The surface this binder covered, on a bacterial Tyr recombinase domain-containing protein, was built from helices and their neighboring loops. The helices offered a nonpolar patch of valine, leucine and alanine bordered by arginines, while the loops added histidine, serine and more positive charge.

The target sequence: MAGKQAKVLTATQISTVLLHLGSTRHGVRDRVMFLLSAKAGLRAKEIACITWSMVLTATGEVGDMIHLEDKATKRASGRSIPMNRELRSALVELHARGIRSPDHPVIFSERGIGMTANTVVAWFSRLYDRLGFLGCSSHSGRRTFVTNAARKVGQAGGSLRDVQQLAGHRSLAMTARYIESDSDSQRRLVNLI

The starting design, a helical minibinder of 82 residues: MEEQIRENLEIAEAELEEFEAALDGTEEEFNAAMEKLRERLEYIDSLILEYKGNAEELYMRLYDIWEGFSEIHDEWDERQAQ

Backbone model:
């Protein structure tokens, strides 16, 4: 499985997904799930594990950052991702529909419990099969996010370092040698893609 | 500098295959393959950050290897948690 590339979604395909999800039973939750992948670059396990505490401010309102924490006990890493405007709006809408404790998953089933990573993977697989998007998977949104970020980071005034930090690849090695990234460039970047 | 990056990417792609095979090895063998590839990827990352040309293609090759690395590491962790 390693090394097999998921297909990148086109802008038209993203629009098609969002239109389709507007008609599903869980349209608000499903929009958030897809946008976490395509507009914040989260992996399926990160989507399954994200809690309200990672997106809310100290006052309990949806903020402008996603603060992902690394759950692996052998890895002390995490990353912060500025929220794209569309993603933030979807989170605000989902938050307004009924919020449990900050420890509750952002993405949960009809029974109010969290999803497993495998359930999230299966959800994306069924979504893309239904839409006829061959070769797309739960990795497609993240790969699309990173590809578009790499293409547009110069327009945002940043560099590939900003893309690497958003993708979460560099944080494991840079704990002791952290070099400050440009958060304003990252905010501009996520709203260009 | 581009030639150096491409040579290291080829090596990293081969090391990714070795790392995947190490899933069936001992913890010591897995950790050794993991650290070897991690160091390689970090080195390539540093070269790409200093590269003055168009780095998009080079970065996306590195990204694909990093994703493979992460998947293998997650697979190992899942096996150990059983």
């Amino acid at each position: 499985m390693a090394g097999k590339q998921a297909k990148v979604l086109t802008a038209t395909q993203i629009s098609t997904v969002l239109l389709h999800l507007g008609s599903t039973r869980h349209g608000v939750r499903d929009r958030v799930m897809f946008l976490l992948s395509a507009k914040a670059g989260l992996r399926a396990k990160e989507i399954a594990c994200i809690t309200w505490s990672m997106v809310l401010t100290a006052t309990g309102e949806v903020g402008d950052m996603i603060h992902l924490e690394d759950k692996a006990t052998k890895r002390a890493s995490g990353r912060s991702i500025p929220m794209n405007r569309e993603l933030r709006s979807a989170l605000v809408e989902l938050h307004a529909r009924g919020i449990r404790s900050p420890d509750h998953p952002v993405i949960f089933s009809e029974r109010g419990i969290g999803m497993t990573a495998n359930t999230v993977v299966a959800w994306f697989s069924r979504l893309y099969d239904r839409l006829g998007f061959l070769g797309c998977s739960s990795h497609s949104g993240r790969r699309t996010f990173v590809t578009n970020a790499a293409r547009k980071v110069g327009q945002a005034g940043g560099s590939l370092r900003d893309v690497q930090q958003l993708a979460g690849h560099r944080s494991l090695a840079m704990t002791a040698r952290y070099i400050e990234s440009d958060s304003d460039s990252q905010r501009r970047l996520v709203n260009l893609i | 500098m581009e030639e150096q990056i491409r040579e290291n990417l080829e090596i990293a792609e081969a090391e990714l295959e070795e790392f995947e095979a190490a899933l069936d090895g001992t913890e010591e063998e897995f950790n050794a393959a993991m650290e070897k590839l991690r160091e390689r990827l970090e080195y390539i990352d540093s070269l790409i950050l200093e590269y003055k040309g168009n780095a998009e293609e080079l970065y996306m090759r590195l990204y694909d290897i990093w994703e493979g690395f992460s998947e293998i590491h997650d697979e190992w962790d899942e096996r150990q948690a059983q």

All structures and outcomes here were computed from models of the binding interface, and none was measured. Each variant was made from the best design so far, the incumbent, and compared with it. At the outset, the binder's third helix made most of the contacts, with some help from the second.

Computationally, the binder carrying Y59A bound far less favorably than the starting design. The tyrosine, on the third helix, had rested against the target's V146, L160, V163 and Q164. With alanine there, the binder could not be placed reliably on the target, probably because a methyl group cannot cover a largely nonpolar patch as an aromatic ring does.

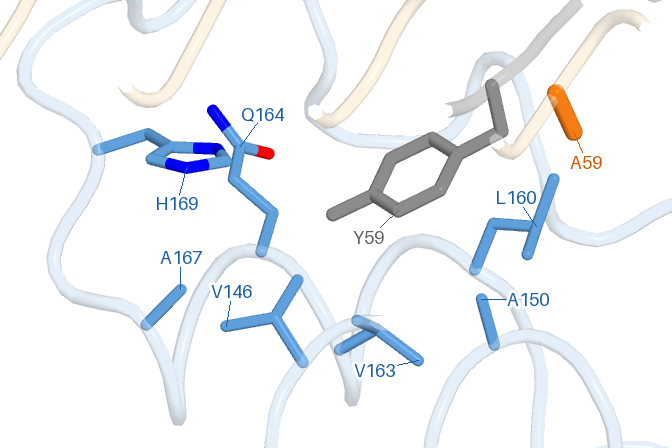
Y59A beside target residues V146, L160, V163 and Q164, with the old side chain in gray, the new one in orange and the target's residues in blue. Throughout, dashed lines are the polar contacts of just the one model drawn; the text follows the consensus of the predictions, so the two can differ.

Introduced together, E20A and D45K were a large setback for predicted binding. E20, on the first helix, had only grazed the target's M1 and A2, while D45, on the second, had hydrogen-bonded to its Q164. No dependable pose emerged. Removing acids and adding a lysine may have suited this positive surface poorly, though neither replacement could be blamed alone.

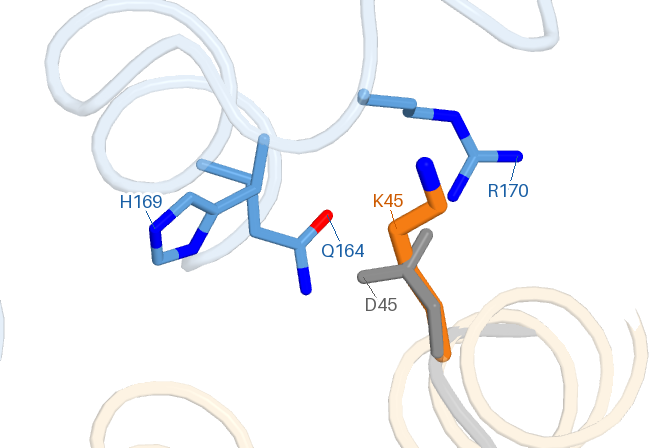
D45K, with the variant laid onto the earlier design's pose, near target residues Q164, H169 and R170.

Next to the incumbent, the E71V variant was predicted to bind about equally well. The third-helix glutamate had brushed the target's M1 and H139, and valine found no lasting partner. A salt bridge from binder D74 to target K45 also disappeared, apparently at little cost.

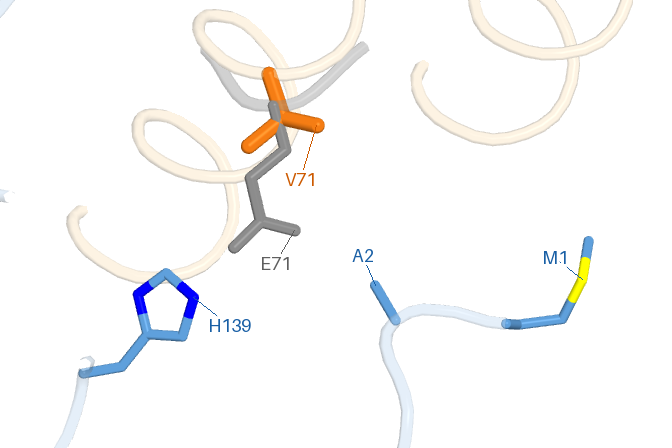
E71V with target residues M1, A2 and H139.

The computed outcome of W66N was a gain in binding. Tryptophan, midway along the third helix, had leaned on the target's H169. Asparagine kept that contact and added a hydrogen bond to S171 in the same loop. The binder's R38 and F69 also settled against target S171, and its E42 against target L172, although its Y59 left target Q164. A smaller, polar side chain plausibly let the loop fit more closely. This variant became the incumbent.

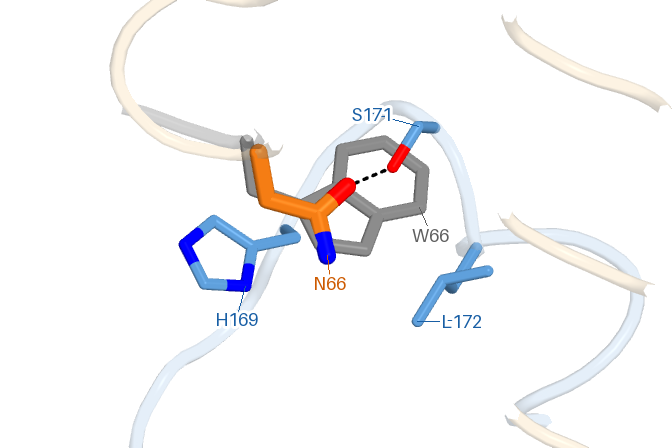
W66N beside target residues H169, S171 and L172.

In the models, the binder carrying E67D compared very unfavorably with that new incumbent. From the third helix, E67 had formed salt bridges with the target's R43 and R142 and a hydrogen bond with its H169. Aspartate has the same charge but is one carbon shorter, and it left the binder's placement uncertain. Reach seemed to matter here, beyond charge alone.

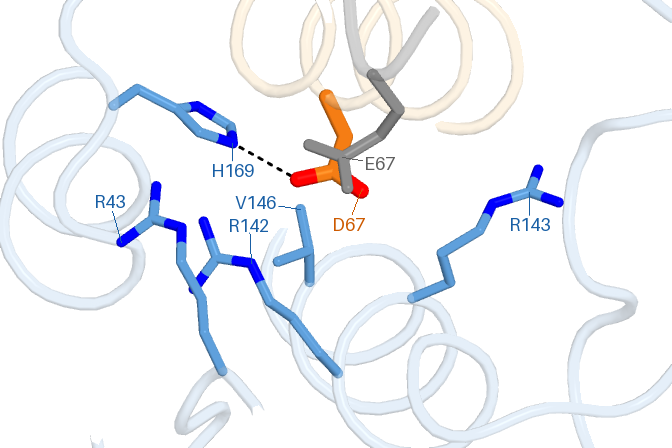
E67D among target residues R43, R142 and H169.

Made as a pair, D45F and H73A were a large improvement for predicted binding. On the second helix, phenylalanine gave up the aspartate's hydrogen bond to target Q164 and instead lay against the target's Q164, L172 and T175. On the third, the histidine had touched target R170, whereas alanine touched target R75. Binder E42 gained contact with target M174 and a hydrogen bond to the backbone of target T175, while binder D74 lost a salt bridge to target R170. Covering a leucine with a ring instead of a charge was an appealing explanation, but neither replacement was tested alone. Both joined W66N in the incumbent.

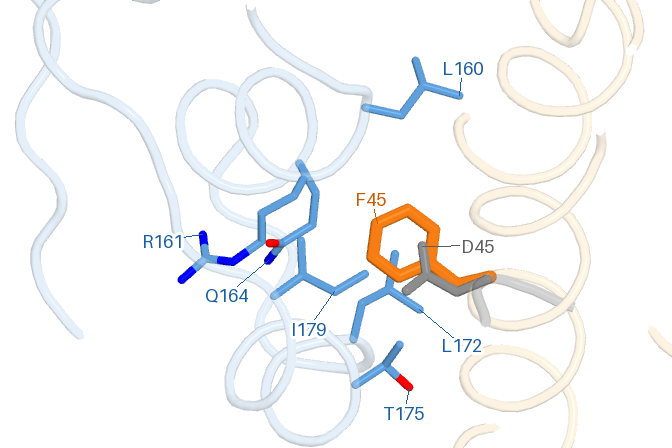
D45F with target residues L160, Q164, L172 and T175.

Against this incumbent, the R38E variant bound about as well in the prediction. The second-helix arginine had rested on target S171, which glutamate hardly reached. Binder E42 lost its new contacts with the target's M174 and T175, while binder L62 met target L172. That a charge reversal did so little suggested a minor role for this position.

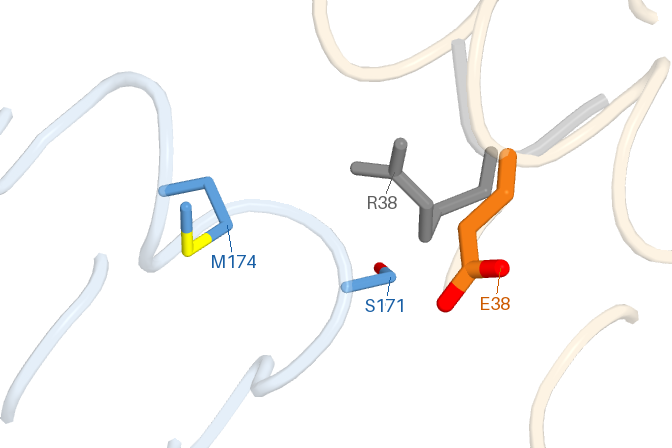
R38E near target residues S171 and M174.

The modelled result of R38Y with E56D was a loss of binding. Tyrosine preserved the contact with target S171. On the third helix, the shortened acid still touched target R151 but no longer formed a salt bridge with it. That was a plausible cause, although the replacements came together, and the binder's M34 and D77 also lost contact with target R75.

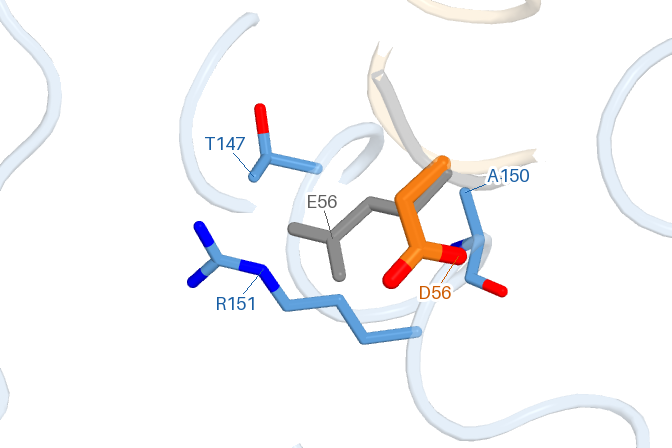
E56D beside target residues T147, A150 and R151.

Computationally, the binder carrying G68Y bound comparably to the incumbent. The third-helix glycine had no consistent partner, and tyrosine reached the target's M1. Touching the very end of a chain, which is often mobile, may have offered little to hold on to.

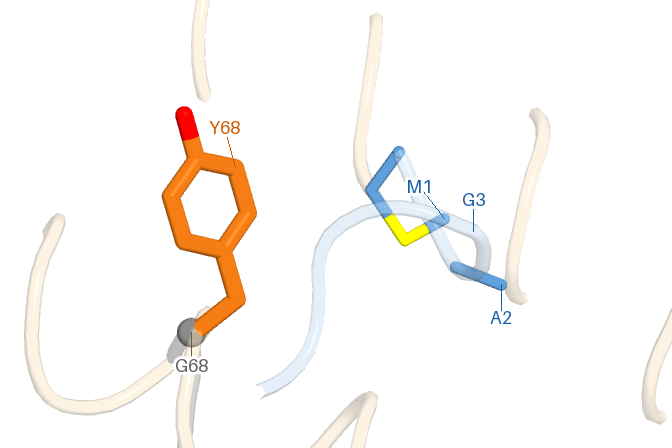
G68Y with target residues M1, A2 and G3.

Introduced into the third helix, I72R was a neutral change for predicted binding. Neither isoleucine nor arginine engaged the target steadily, which probably explained why an added positive charge was tolerated. The hydrogen bond from binder E42 to the backbone of target T175 dropped out with no evident penalty.

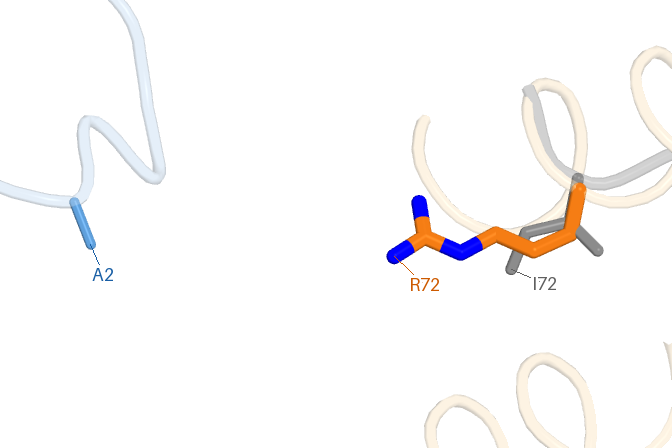
I72R and target residue A2.

Next to the incumbent, the variant with E17I and D64E was predicted to bind worse. Position 17, on the first helix, had no lasting target contact before or after. On the third helix, E64 kept the aspartate's contact with target Q5 and its salt bridge to target R143. It also pressed against that arginine, which binder M60 ceased to touch. The longer acid may have disturbed a snug arrangement, but an effect of E17I could not be excluded.

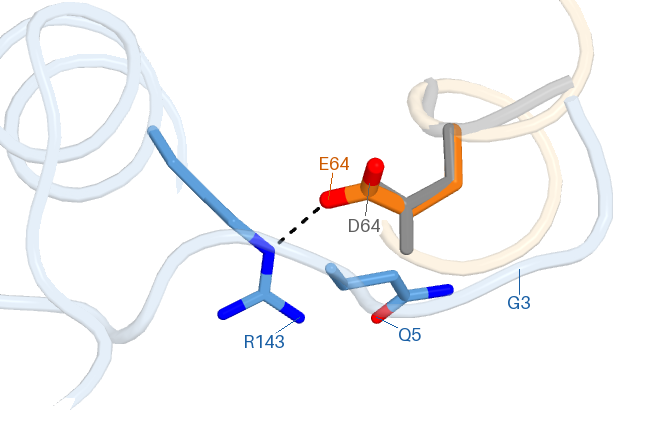
D64E beside target residues G3, Q5 and R143.

The computed outcome of E67V was a large loss of binding. Valine kept none of the glutamate's links to the target's R43, R142 and H169, and the binder's Y63 lost a hydrogen bond to target R142 as well. Together with E67D, this suggested that the site needed both a negative charge and the length to deliver it.

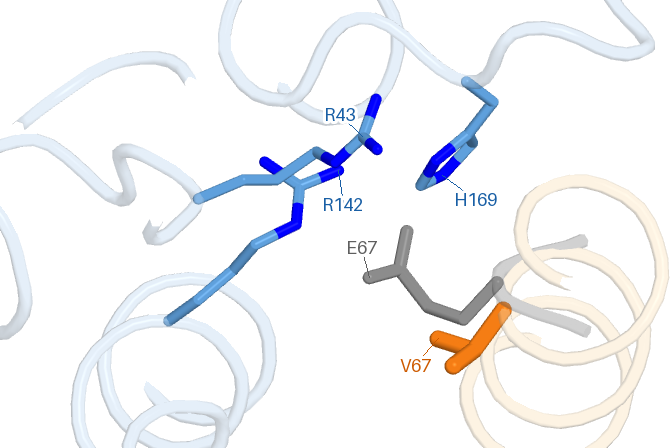
E67V among target residues R43, R142 and H169.

In the models, the binder carrying R38Y and S46T bound much like the incumbent. Both replacements lay on the second helix. Position 38 switched from target S171 to L172, and threonine lost the serine's faint contact with target T175. Binder E42 moved its hydrogen bonding to the backbone of the target's L172 and A173, while binder F45 left L172, so gains and losses may have cancelled. The result also hinted that E56D had been the costly member of the earlier pair.

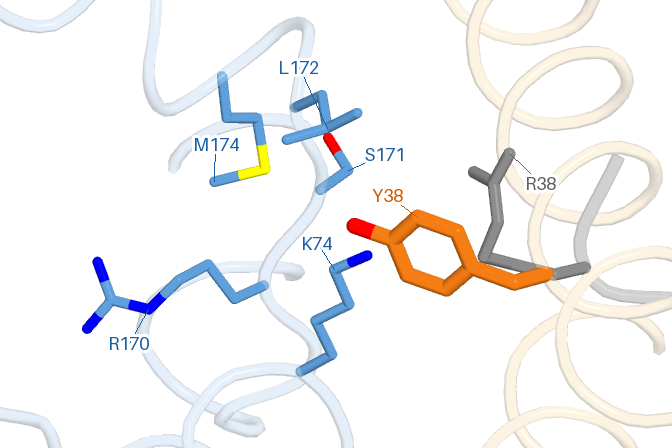
R38Y near target residues S171, L172 and M174.

Placed in this binder, N66P was a severe setback for predicted binding. Proline still touched the target's H169 and L172, but the hydrogen bond to its S171 was gone. Binder F45 also parted from target T175, and binder M60 from target R143. Proline lacks the backbone NH that holds a helix together, so distortion of the third helix may have compounded the loss.

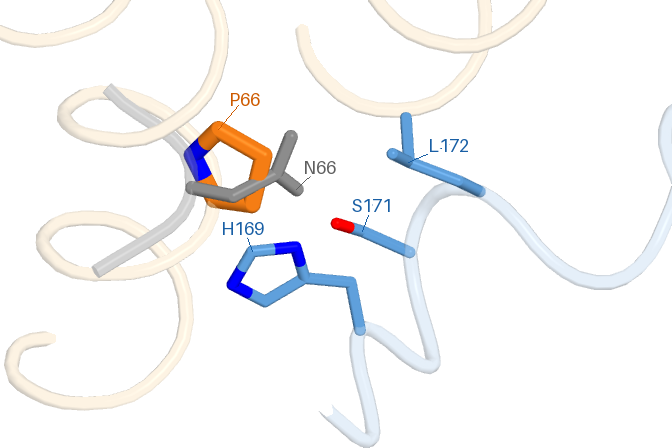
N66P beside target residues H169, S171 and L172.

Compared with the incumbent, the A73D variant was expected to bind about equally well. Aspartate exchanged the alanine's contact with target R75 for salt bridges to the target's K74 and R170, and the binder's M34 and D77 lost touch with R75 too. Pairing charges means stripping water from them, which, with the lost packing, may have offset the benefit.

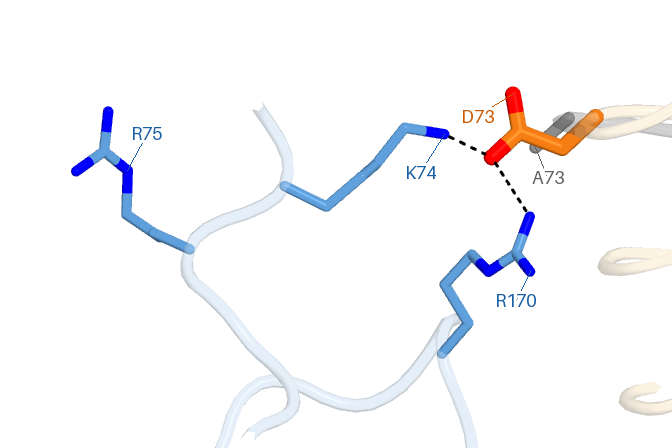
A73D with target residues K74, R75 and R170.

The predicted effect of S70D was a gain in binding. Serine, on the third helix, had only skimmed target R43. Aspartate formed a salt bridge with it, nestled against the target's H169 and R170, and hydrogen-bonded to the backbone of R170. The binder's D74 and D77 gained salt bridges to R170 as well, although its E42 let go of the target's M174 and T175. A short acid appeared well placed to satisfy an arginine and secure the loop at once, and S70D was carried forward.

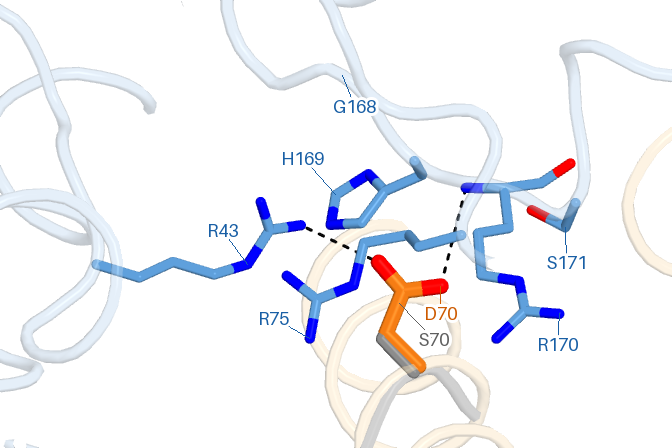
S70D among target residues R43, H169 and R170.

Computationally, the binder carrying E71T and A73I bound on a par with the updated incumbent. Threonine touched target M1, where glutamate had grazed target H139, and isoleucine added target R75 to the alanine's contact with R170. Binder D77 moved its salt bridge from R170 to R75. As before, positions 71 and 73 seemed to accept quite different side chains.

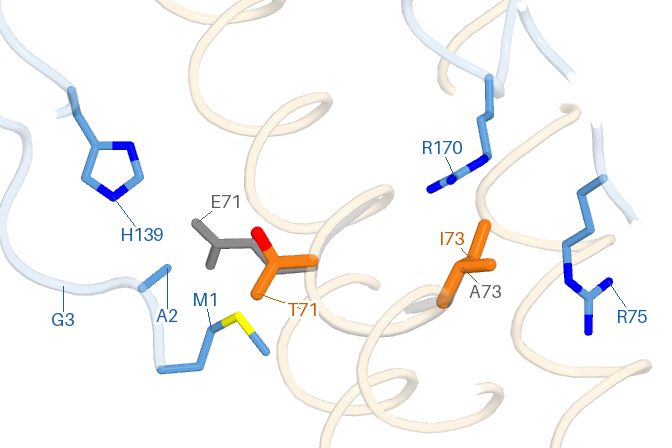
A73I and E71T with target residues M1, R75, H139 and R170.

Introduced together, E42N and E67V were a setback for modelled binding. On the second helix, asparagine kept the contact with target L172 and added a hydrogen bond to the backbone of target S171. Valine again abandoned the target's R43, R142 and H169, and the binder's Y63 and D70 lost hydrogen bonds. Since E67V had been damaging alone, it was the likely cause.

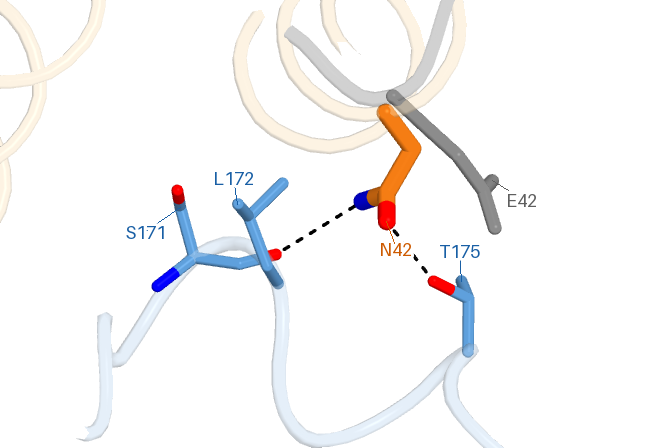
E42N beside target residues S171, L172 and T175.

The best design overall carried D45F, W66N, S70D and H73A. Its interface was modelled with confidence, and it was predicted to bind far better than the start.

Its sequence: MEEQIRENLEIAEAELEEFEAALDGTEEEFNAAMEKLRERLEYIFSLILEYKGNAEELYMRLYDINEGFDEIADEWDERQAQ

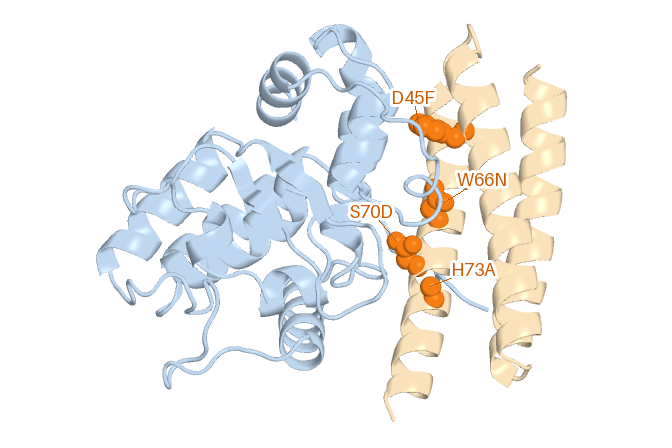
The whole final complex, with the target in pale blue, the binder in pale orange and the side chains that differ from the start as orange spheres.

The predictions favored a binder that covered the target's nonpolar patch with large side chains. Binder Y59 lay against the target's L160 and V163, supported by the binder's L49, M60 and Y63, which were never varied. Phenylalanine at 45 extended that cover to target L172, though its benefit was seen only alongside H73A.

Around the patch, the models preferred acids of suitable length facing the target's arginines: glutamate at binder position 67 for R43 and R142, aspartate at 70 for R43 and the backbone of R170, and, less certainly, glutamate at 56 for R151 and aspartate at 64 for R143. At binder position 66 they favored a compact asparagine that hydrogen-bonded to target S171. Binder positions 38, 68, 71, 72 and 73 tolerated variety. The changes to avoid were trimming Y59 to alanine, shortening or neutralizing E67, putting proline at 66 and, on the evidence of a paired replacement, placing lysine at 45.